Our target was the dinitrogenase iron-molybdenum cofactor biosynthesis domain-containing protein from Dysgonomonas.

Here is its sequence: MIKTIAIITDKGTPGKEIKENMQVNVFRLENDKVSGYESIKLRSSDTGSFSKLLKIKEISLIYIDSMGNELKRLLQILGIHVKCKEEWEGDEFIRKFVFNI

And here is the nanobody we started from: EVQLLESGGGEVQPGGSLRLSCAASGFTISDYLMHWYRQAPGKQREWVSTIDSSGLTIYASSVKGRFTISRDNAKNTLYLQMSSLRAEDTAVYYCAKELSDFSYGTPVMYWGQGTLVTVKP

Structure prediction before any mutation:
Amino acid sequence: MIKTIAIITDKGTPGKEIKENMQVNVFRLENDKVSGYESIKLRSSDTGSFSKLLKIKEISLIYIDSMGNELKRLLQILGIHVKCKEEWEGDEFIRKFVFNI
Amino acid sequence: EVQLLESGGGEVQPGGSLRLSCAASGFTISDYLMHWYRQAPGKQREWVSTIDSSGLTIYASSVKGRFTISRDNAKNTLYLQMSSLRAEDTAVYYCAKELSDFSYGTPVMYWGQGTLVTVKP
């Protein structure tokens, strides 16, 4: 199964709210194995542009430290799951990323 | 004016080691994400490893634990230390830098010419 997920970082650590110059770290997973990676720098804090990027890249799950409820709900309606820091407990993927730094 | 020149490829026995180098000019490698990719005969080019400006390293699962990406900023050179090599690692290895500004499309890469690694069966 192919799945595309992203971790949103700001200068190497998971970011708080989307902002210009944050890094969208896109991972391609094939049968839960990382087989691809791409990094995209956000050019603005515009939520419409951000959601378009996620849809174009077919990202179904993002990790971010925190995100405002309005944007989180919008992304969930668009079929994009958002995991904020309080939801990382028990998630091996984000824990491996954070602790392998 | 950007140039990437890979070297260090060759023939090696299974279980052996090689160190690939990528000498960069026309830009400062520590300011960018730098990548290694590889292409085996008859297969699509596949991502191997990345090092970002902060020094964060990321690996494809197929090479994690066996390959180490690093750089020497004084020499403006990217490295890939390969160990425990297997026949399936046989490929042309490419150093890569992203060329484009951010866009919502697919990033455009600047590629080196590649260096051949052959792991004998």

Every structure and binding outcome I'll describe is a computed prediction, with no experiment behind it.

## Candidate 1: D101Y

The D101Y variant was predicted to bind worse than the starting design, our first baseline. Numbering sequentially along each chain, the binder's D101 sat in CDR3 and only grazed target R43. The tyrosine variant could not be placed reliably on the target, so the contacts left the loss unexplained.

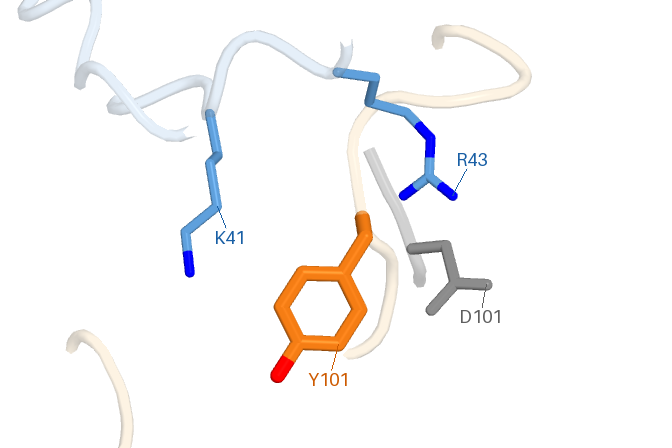
D101Y laid onto the earlier design's pose, with the old side chain gray, the new one orange, and target K41 and R43 blue. Dashes in these pictures mark polar contacts in a single prediction; the discussion ignores those that don't recur across predictions.

## Candidate 2: D101I/G105I

The effect of D101I/G105I was a reduction in predicted binding. In CDR3, D101 had brushed target R43, and the backbone of G105 had hydrogen-bonded to target K57. No dependable pose emerged. A branched isoleucine may have strained a loop shape that glycine allowed, but we can't separate the two substitutions.

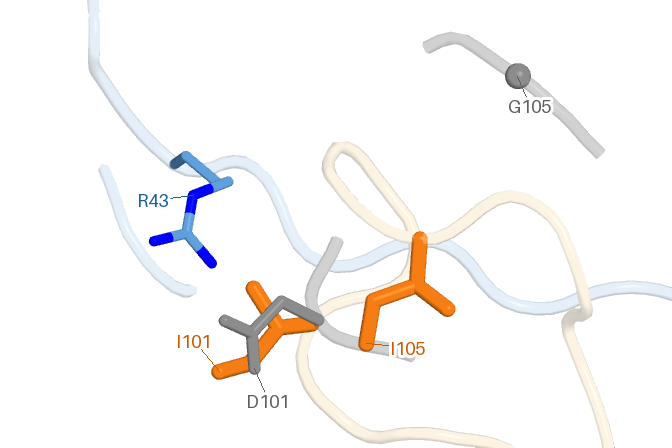
D101I/G105I laid onto the earlier design's pose, beside target R43.

## Candidate 3: T50N

T50N raised a flag for a predicted loss of affinity. This CDR2 threonine had rested against target Y37, and with asparagine the binding mode became uncertain. Threonine offers a methyl group to an aromatic ring, and a polar amide was plausibly a poor replacement.

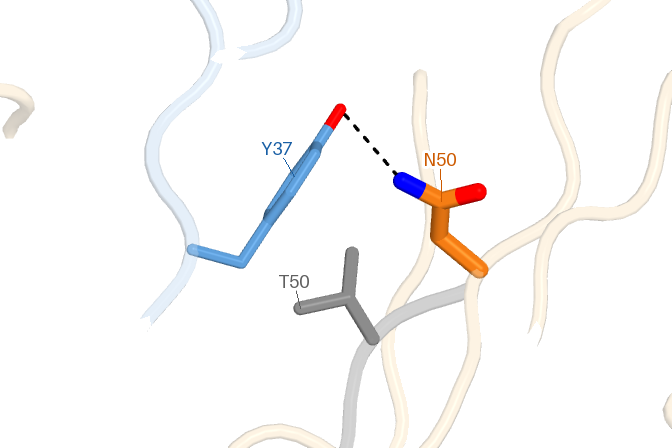
T50N beside target Y37.

## Candidate 4: D52Y

The outcome of D52Y was a loss of predicted binding, so the starting design remained our baseline. D52, in CDR2, had made only glancing contact with target Q23. The variant found no convincing pose, perhaps because the ring was too bulky for that spot.

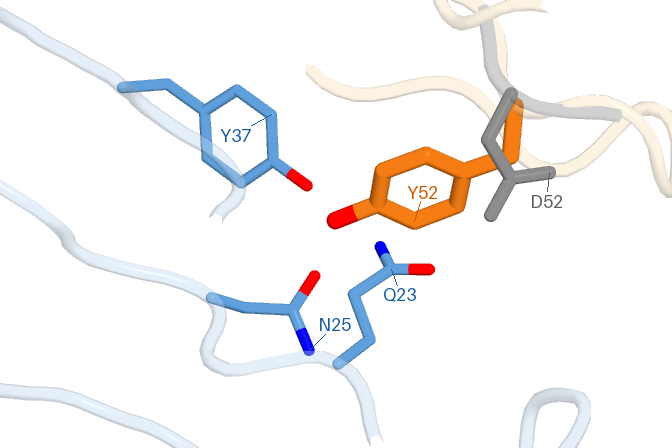
D52Y laid onto the earlier design's pose, with target Q23, N25 and Y37.

## Candidate 5: M109Y

The M109Y variant was predicted to bind far better, and it became the baseline. In CDR3, the methionine had made no lasting contact with the target, and the tyrosine just reached target Y37. So light a touch hardly accounts for so large a gain. An effect on the loop's conformation was possible, but that is a guess.

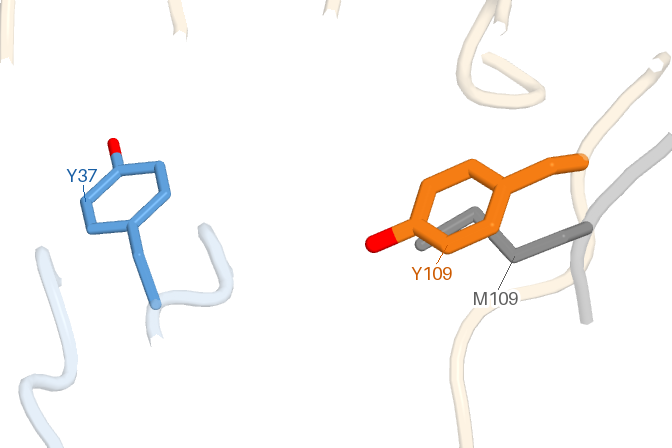
M109Y beside target Y37.

## Candidate 6: T57K/Y59H

Judged against the new baseline, the predicted effect of T57K/Y59H was neutral, and the pair was not kept. Binder position 57 lost a faint contact with target N100, while position 59 skimmed target V34 with either ring. Neither CDR2 side chain seemed to contribute much.

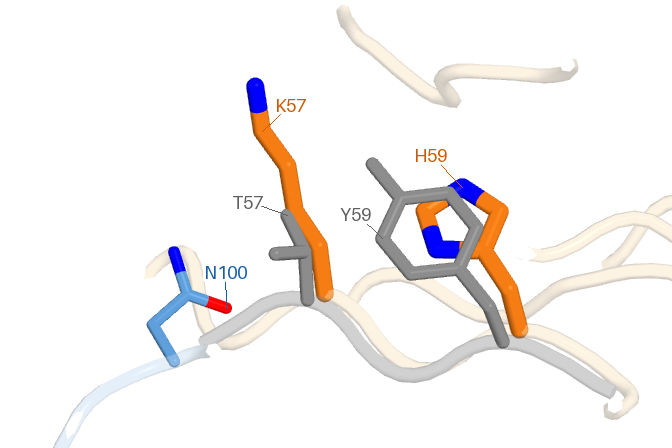
T57K/Y59H with target N100.

## Candidate 7: F102S

For F102S, the prediction flagged a large loss of affinity. F102, in CDR3, had packed against target I40 while its backbone hydrogen-bonded to target R43. With serine, there was no trustworthy pose. Serine has the same backbone groups, so I'd infer that the ring mattered, covering a hydrophobic residue and perhaps holding the backbone in place.

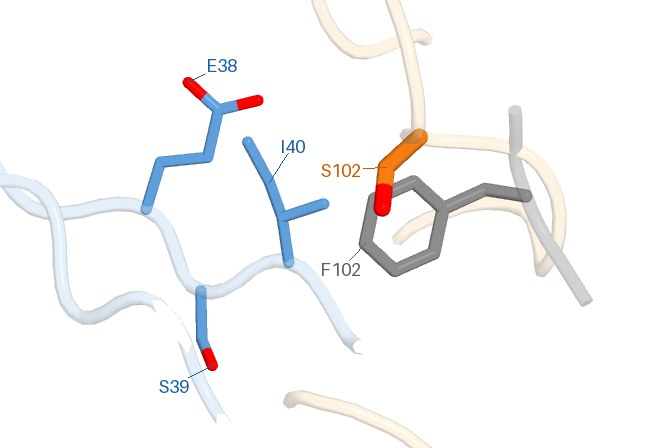
F102S with target E38, S39 and I40.

## Candidate 8: Y109R

Y109R brought no real change in predicted binding, and the tyrosine stayed. Arginine gave up the light contact with target Y37 and made no stable one of its own. Elsewhere, the binder's D52 lost a hydrogen bond to target Q23, and its Y104 traded target I40 for target I56. Since arginine did about as well, the earlier gain over methionine probably didn't depend on the ring meeting target Y37.

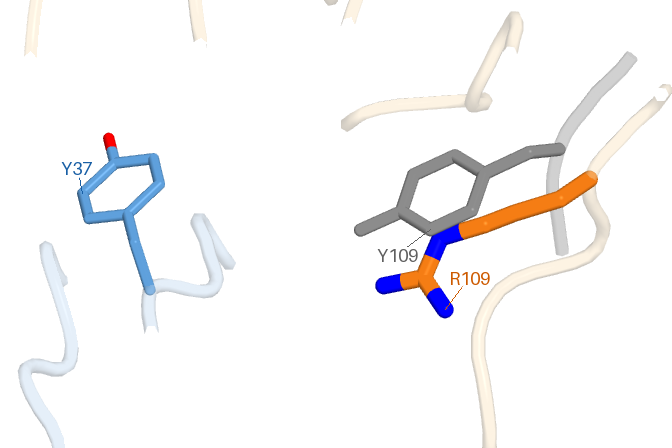
Y109R beside target Y37.

## Candidate 9: T57Y/F102H

The T57Y/F102H variant was predicted to bind far worse, with no reliable placement on the target. The binder's T57 had scarcely reached target N100, whereas its F102 had engaged target I40 and R43. Given the serine result, I'd suspect the more polar histidine, although this pair didn't isolate it.

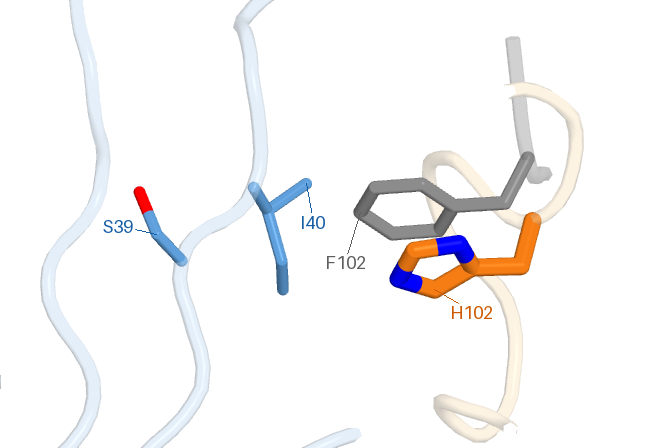
F102H with target S39 and I40.

## Candidate 10: L56I

The effect of L56I was a large reduction in predicted binding. L56, in CDR2, had leaned on F97 in a target helix, and the variant had no well-defined pose. Notice how conservative this substitution looks. Both residues are hydrophobic and equal in size, but isoleucine branches closer to the backbone, which suggests that shape mattered here.

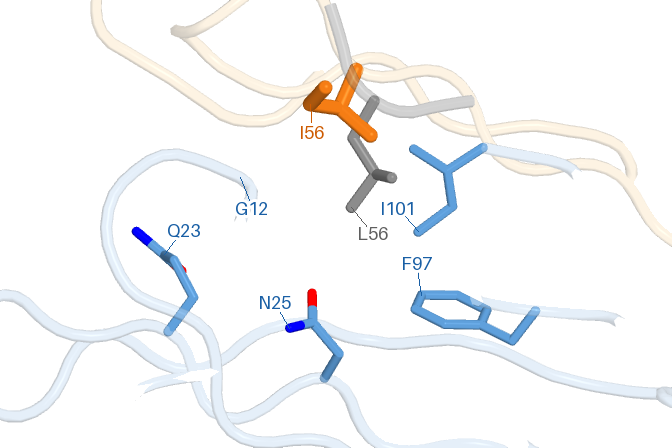
L56I with target G12, Q23, N25, F97 and I101.

## Candidate 11: Y104D

Y104D was flagged for a steep drop in predicted affinity. This CDR3 tyrosine had lain against target I40, R43 and L53, with a backbone hydrogen bond to target K57. Aspartate left the pose unresolved. A short, charged side chain is costly to bury, and it probably suited the hydrophobic part of this patch poorly, even with an arginine nearby.

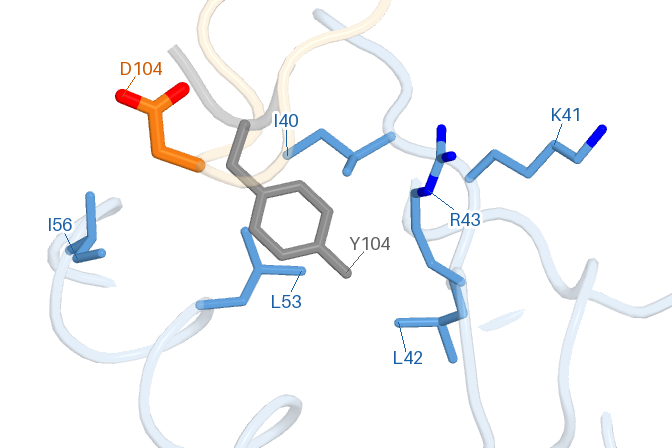
Y104D with target I40, K41, L42, R43, L53 and I56.

## Candidate 12: D52Q

The outcome of D52Q was a gain in predicted binding, and it joined M109Y in the baseline. Aspartate had hydrogen-bonded to target Q23; glutamine bonded instead to N25 and Y37 on the target's strands. Glutamine is longer, and its neutral amide can both donate and accept hydrogen bonds, which likely let it engage both partners. The gain came even though the binder's Y104 lost its packing against target I40.

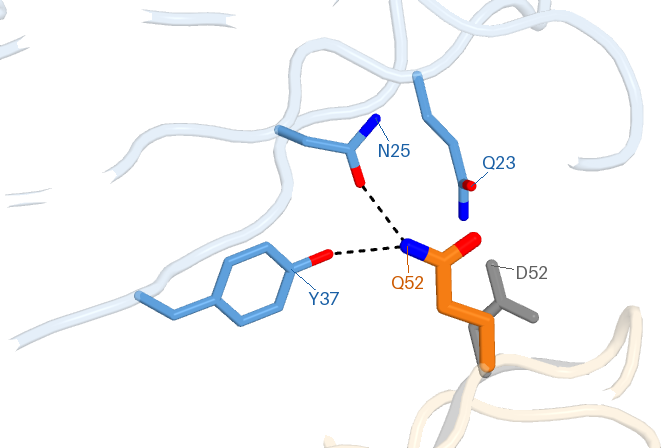
D52Q with target Q23, N25 and Y37.

## Candidate 13: Y104V

The Y104V variant was predicted to bind about equally, and it was not carried forward. Valine packed against L53 and I56 on a target helix, just as tyrosine did in this baseline. Set beside the aspartate result, that suggested a need for nonpolar surface, with or without a ring.

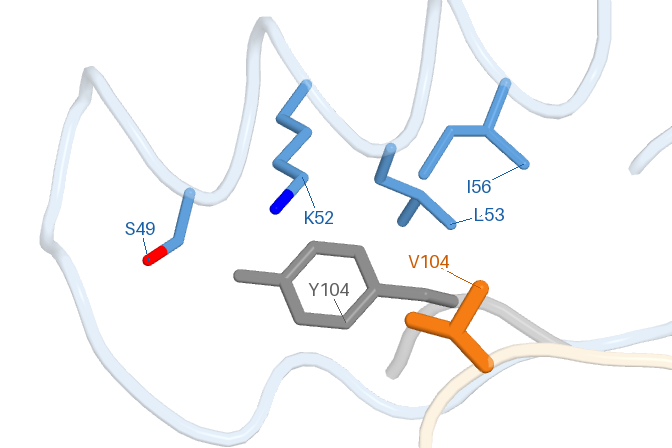
Y104V with target S49, K52, L53 and I56.

## Candidate 14: T50Q

The effect of T50Q was a sharp reduction in predicted binding. Where threonine had sat against target Y37, glutamine yielded no credible pose. Amides of two lengths had now fared badly here, pointing to a preference for a compact, partly nonpolar side chain.

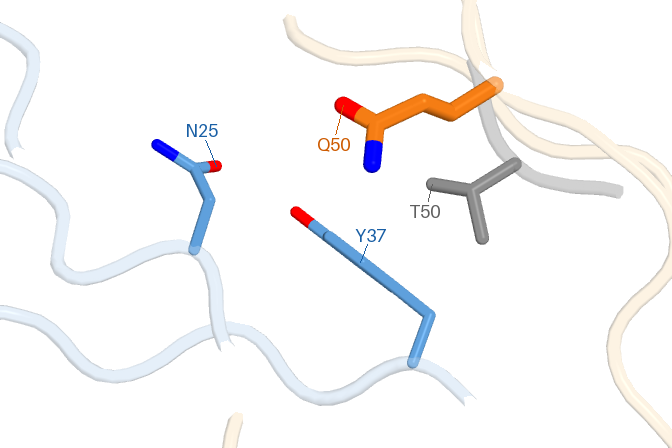
T50Q with target N25 and Y37.

## Candidate 15: Y104W

Y104W registered as roughly neutral for predicted affinity, so the baseline stood. Tyrosine had packed against target L53 and I56, while tryptophan only brushed target S49. The contacts didn't explain why losing that packing cost so little.

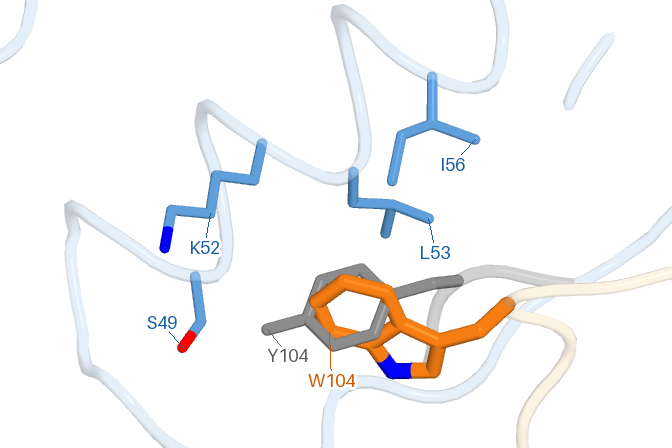
Y104W with target S49, K52, L53 and I56.

## Candidate 16: Q52L/T106E

The outcome of Q52L/T106E was a large loss of predicted binding, with no dependable pose. Leucine's side chain could not replace the hydrogen bonds from Q52 to target N25 and Y37. In CDR3, T106 had lightly touched target E38 and K57, so glutamate introduced a charge near both an acid and a base. Either substitution, or both, could have been responsible.

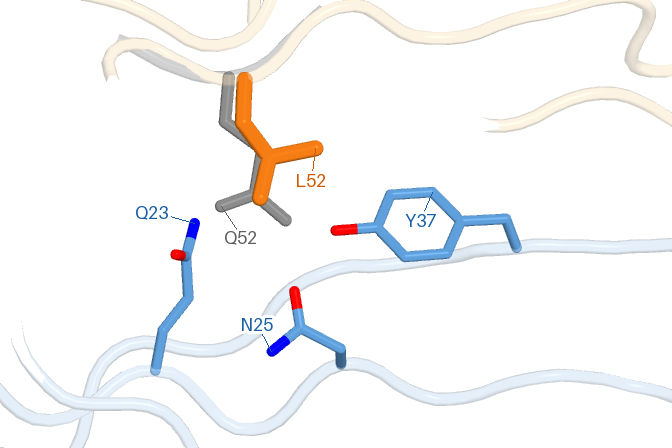
Q52L with target Q23, N25 and Y37.

## Candidate 17: E98T

The E98T variant was predicted to bind about as well as the baseline, and it was not kept. This CDR3 glutamate had just grazed target S39, and threonine made no consistent contact. Apparently neither the charge nor that touch counted for much.

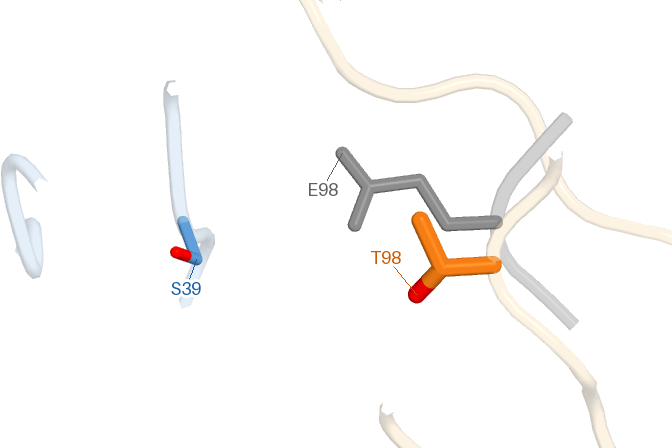
E98T beside target S39.

## Candidate 18: D101Q/S103Y

The effect of D101Q/S103Y on predicted binding was an improvement, and both substitutions were kept. The binder's D101 had by now packed against target K41 and formed a salt bridge with it; glutamine lay against target I40 instead. Its S103 had packed against and hydrogen-bonded to target R43. Tyrosine spread across target I40, L42, R43 and L53, and hydrogen-bonded to the backbone of that arginine. The broader hydrophobic coverage may have outweighed the lost salt bridge, but neither CDR3 substitution was tested alone.

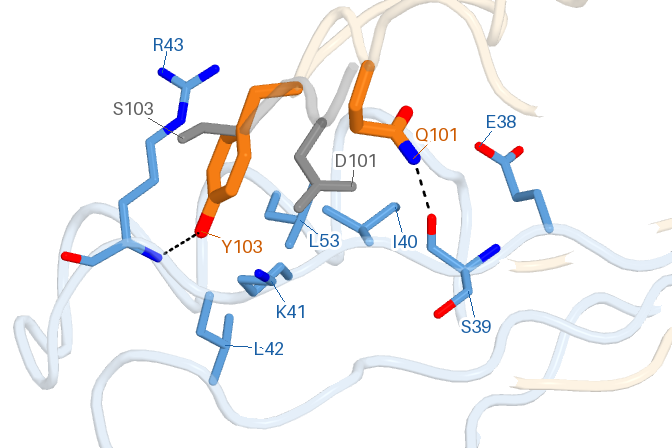
D101Q/S103Y with target E38, S39, I40, K41, L42, R43 and L53.

## What the predictions favored

The best design carried D52Q/D101Q/S103Y/M109Y and was predicted to bind far better than the start, with a confidently modelled interface.

Here is its sequence: EVQLLESGGGEVQPGGSLRLSCAASGFTISDYLMHWYRQAPGKQREWVSTIQSSGLTIYASSVKGRFTISRDNAKNTLYLQMSSLRAEDTAVYYCAKELSQFYYGTPVYYWGQGTLVTVKP

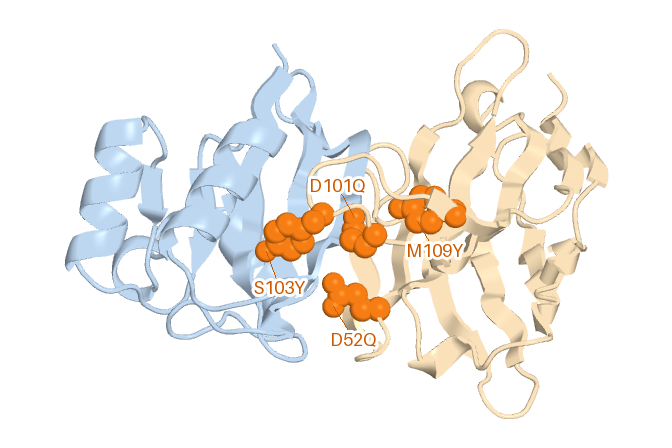
The whole final complex, with the target pale blue, the binder pale orange, and side chains that differ from the start as orange spheres.

So what did this target want? Along its strands, the predictions favored close packing around target Y37, supplied by the binder's W47, T50 and I58, plus hydrogen bonds from Q52 to target N25 and Y37. They favored leucine at binder position 56, against target F97. The framework took part too, with S61 hydrogen-bonding to the backbone of target V34, and K64 to that of target I101.

In CDR3, they favored keeping phenylalanine at 102 and pairing Q101 with Y103 over the hydrophobic patch around target I40. Binder position 104 accepted tyrosine, valine or tryptophan, all with nonpolar surface to offer, while G105 bonded through its backbone to target K57 and P107 rested on target E38. At binder position 109, tyrosine far outdid methionine and arginine did about as well, for reasons the contacts left open.

As for what to avoid in the binder, the predictions argued against amides at 50, tyrosine at 52 or 101, isoleucine at 56, serine at 102 and aspartate at 104. They favored preserving the shape of the hydrophobic contacts and placing polar groups where they could reach a partner.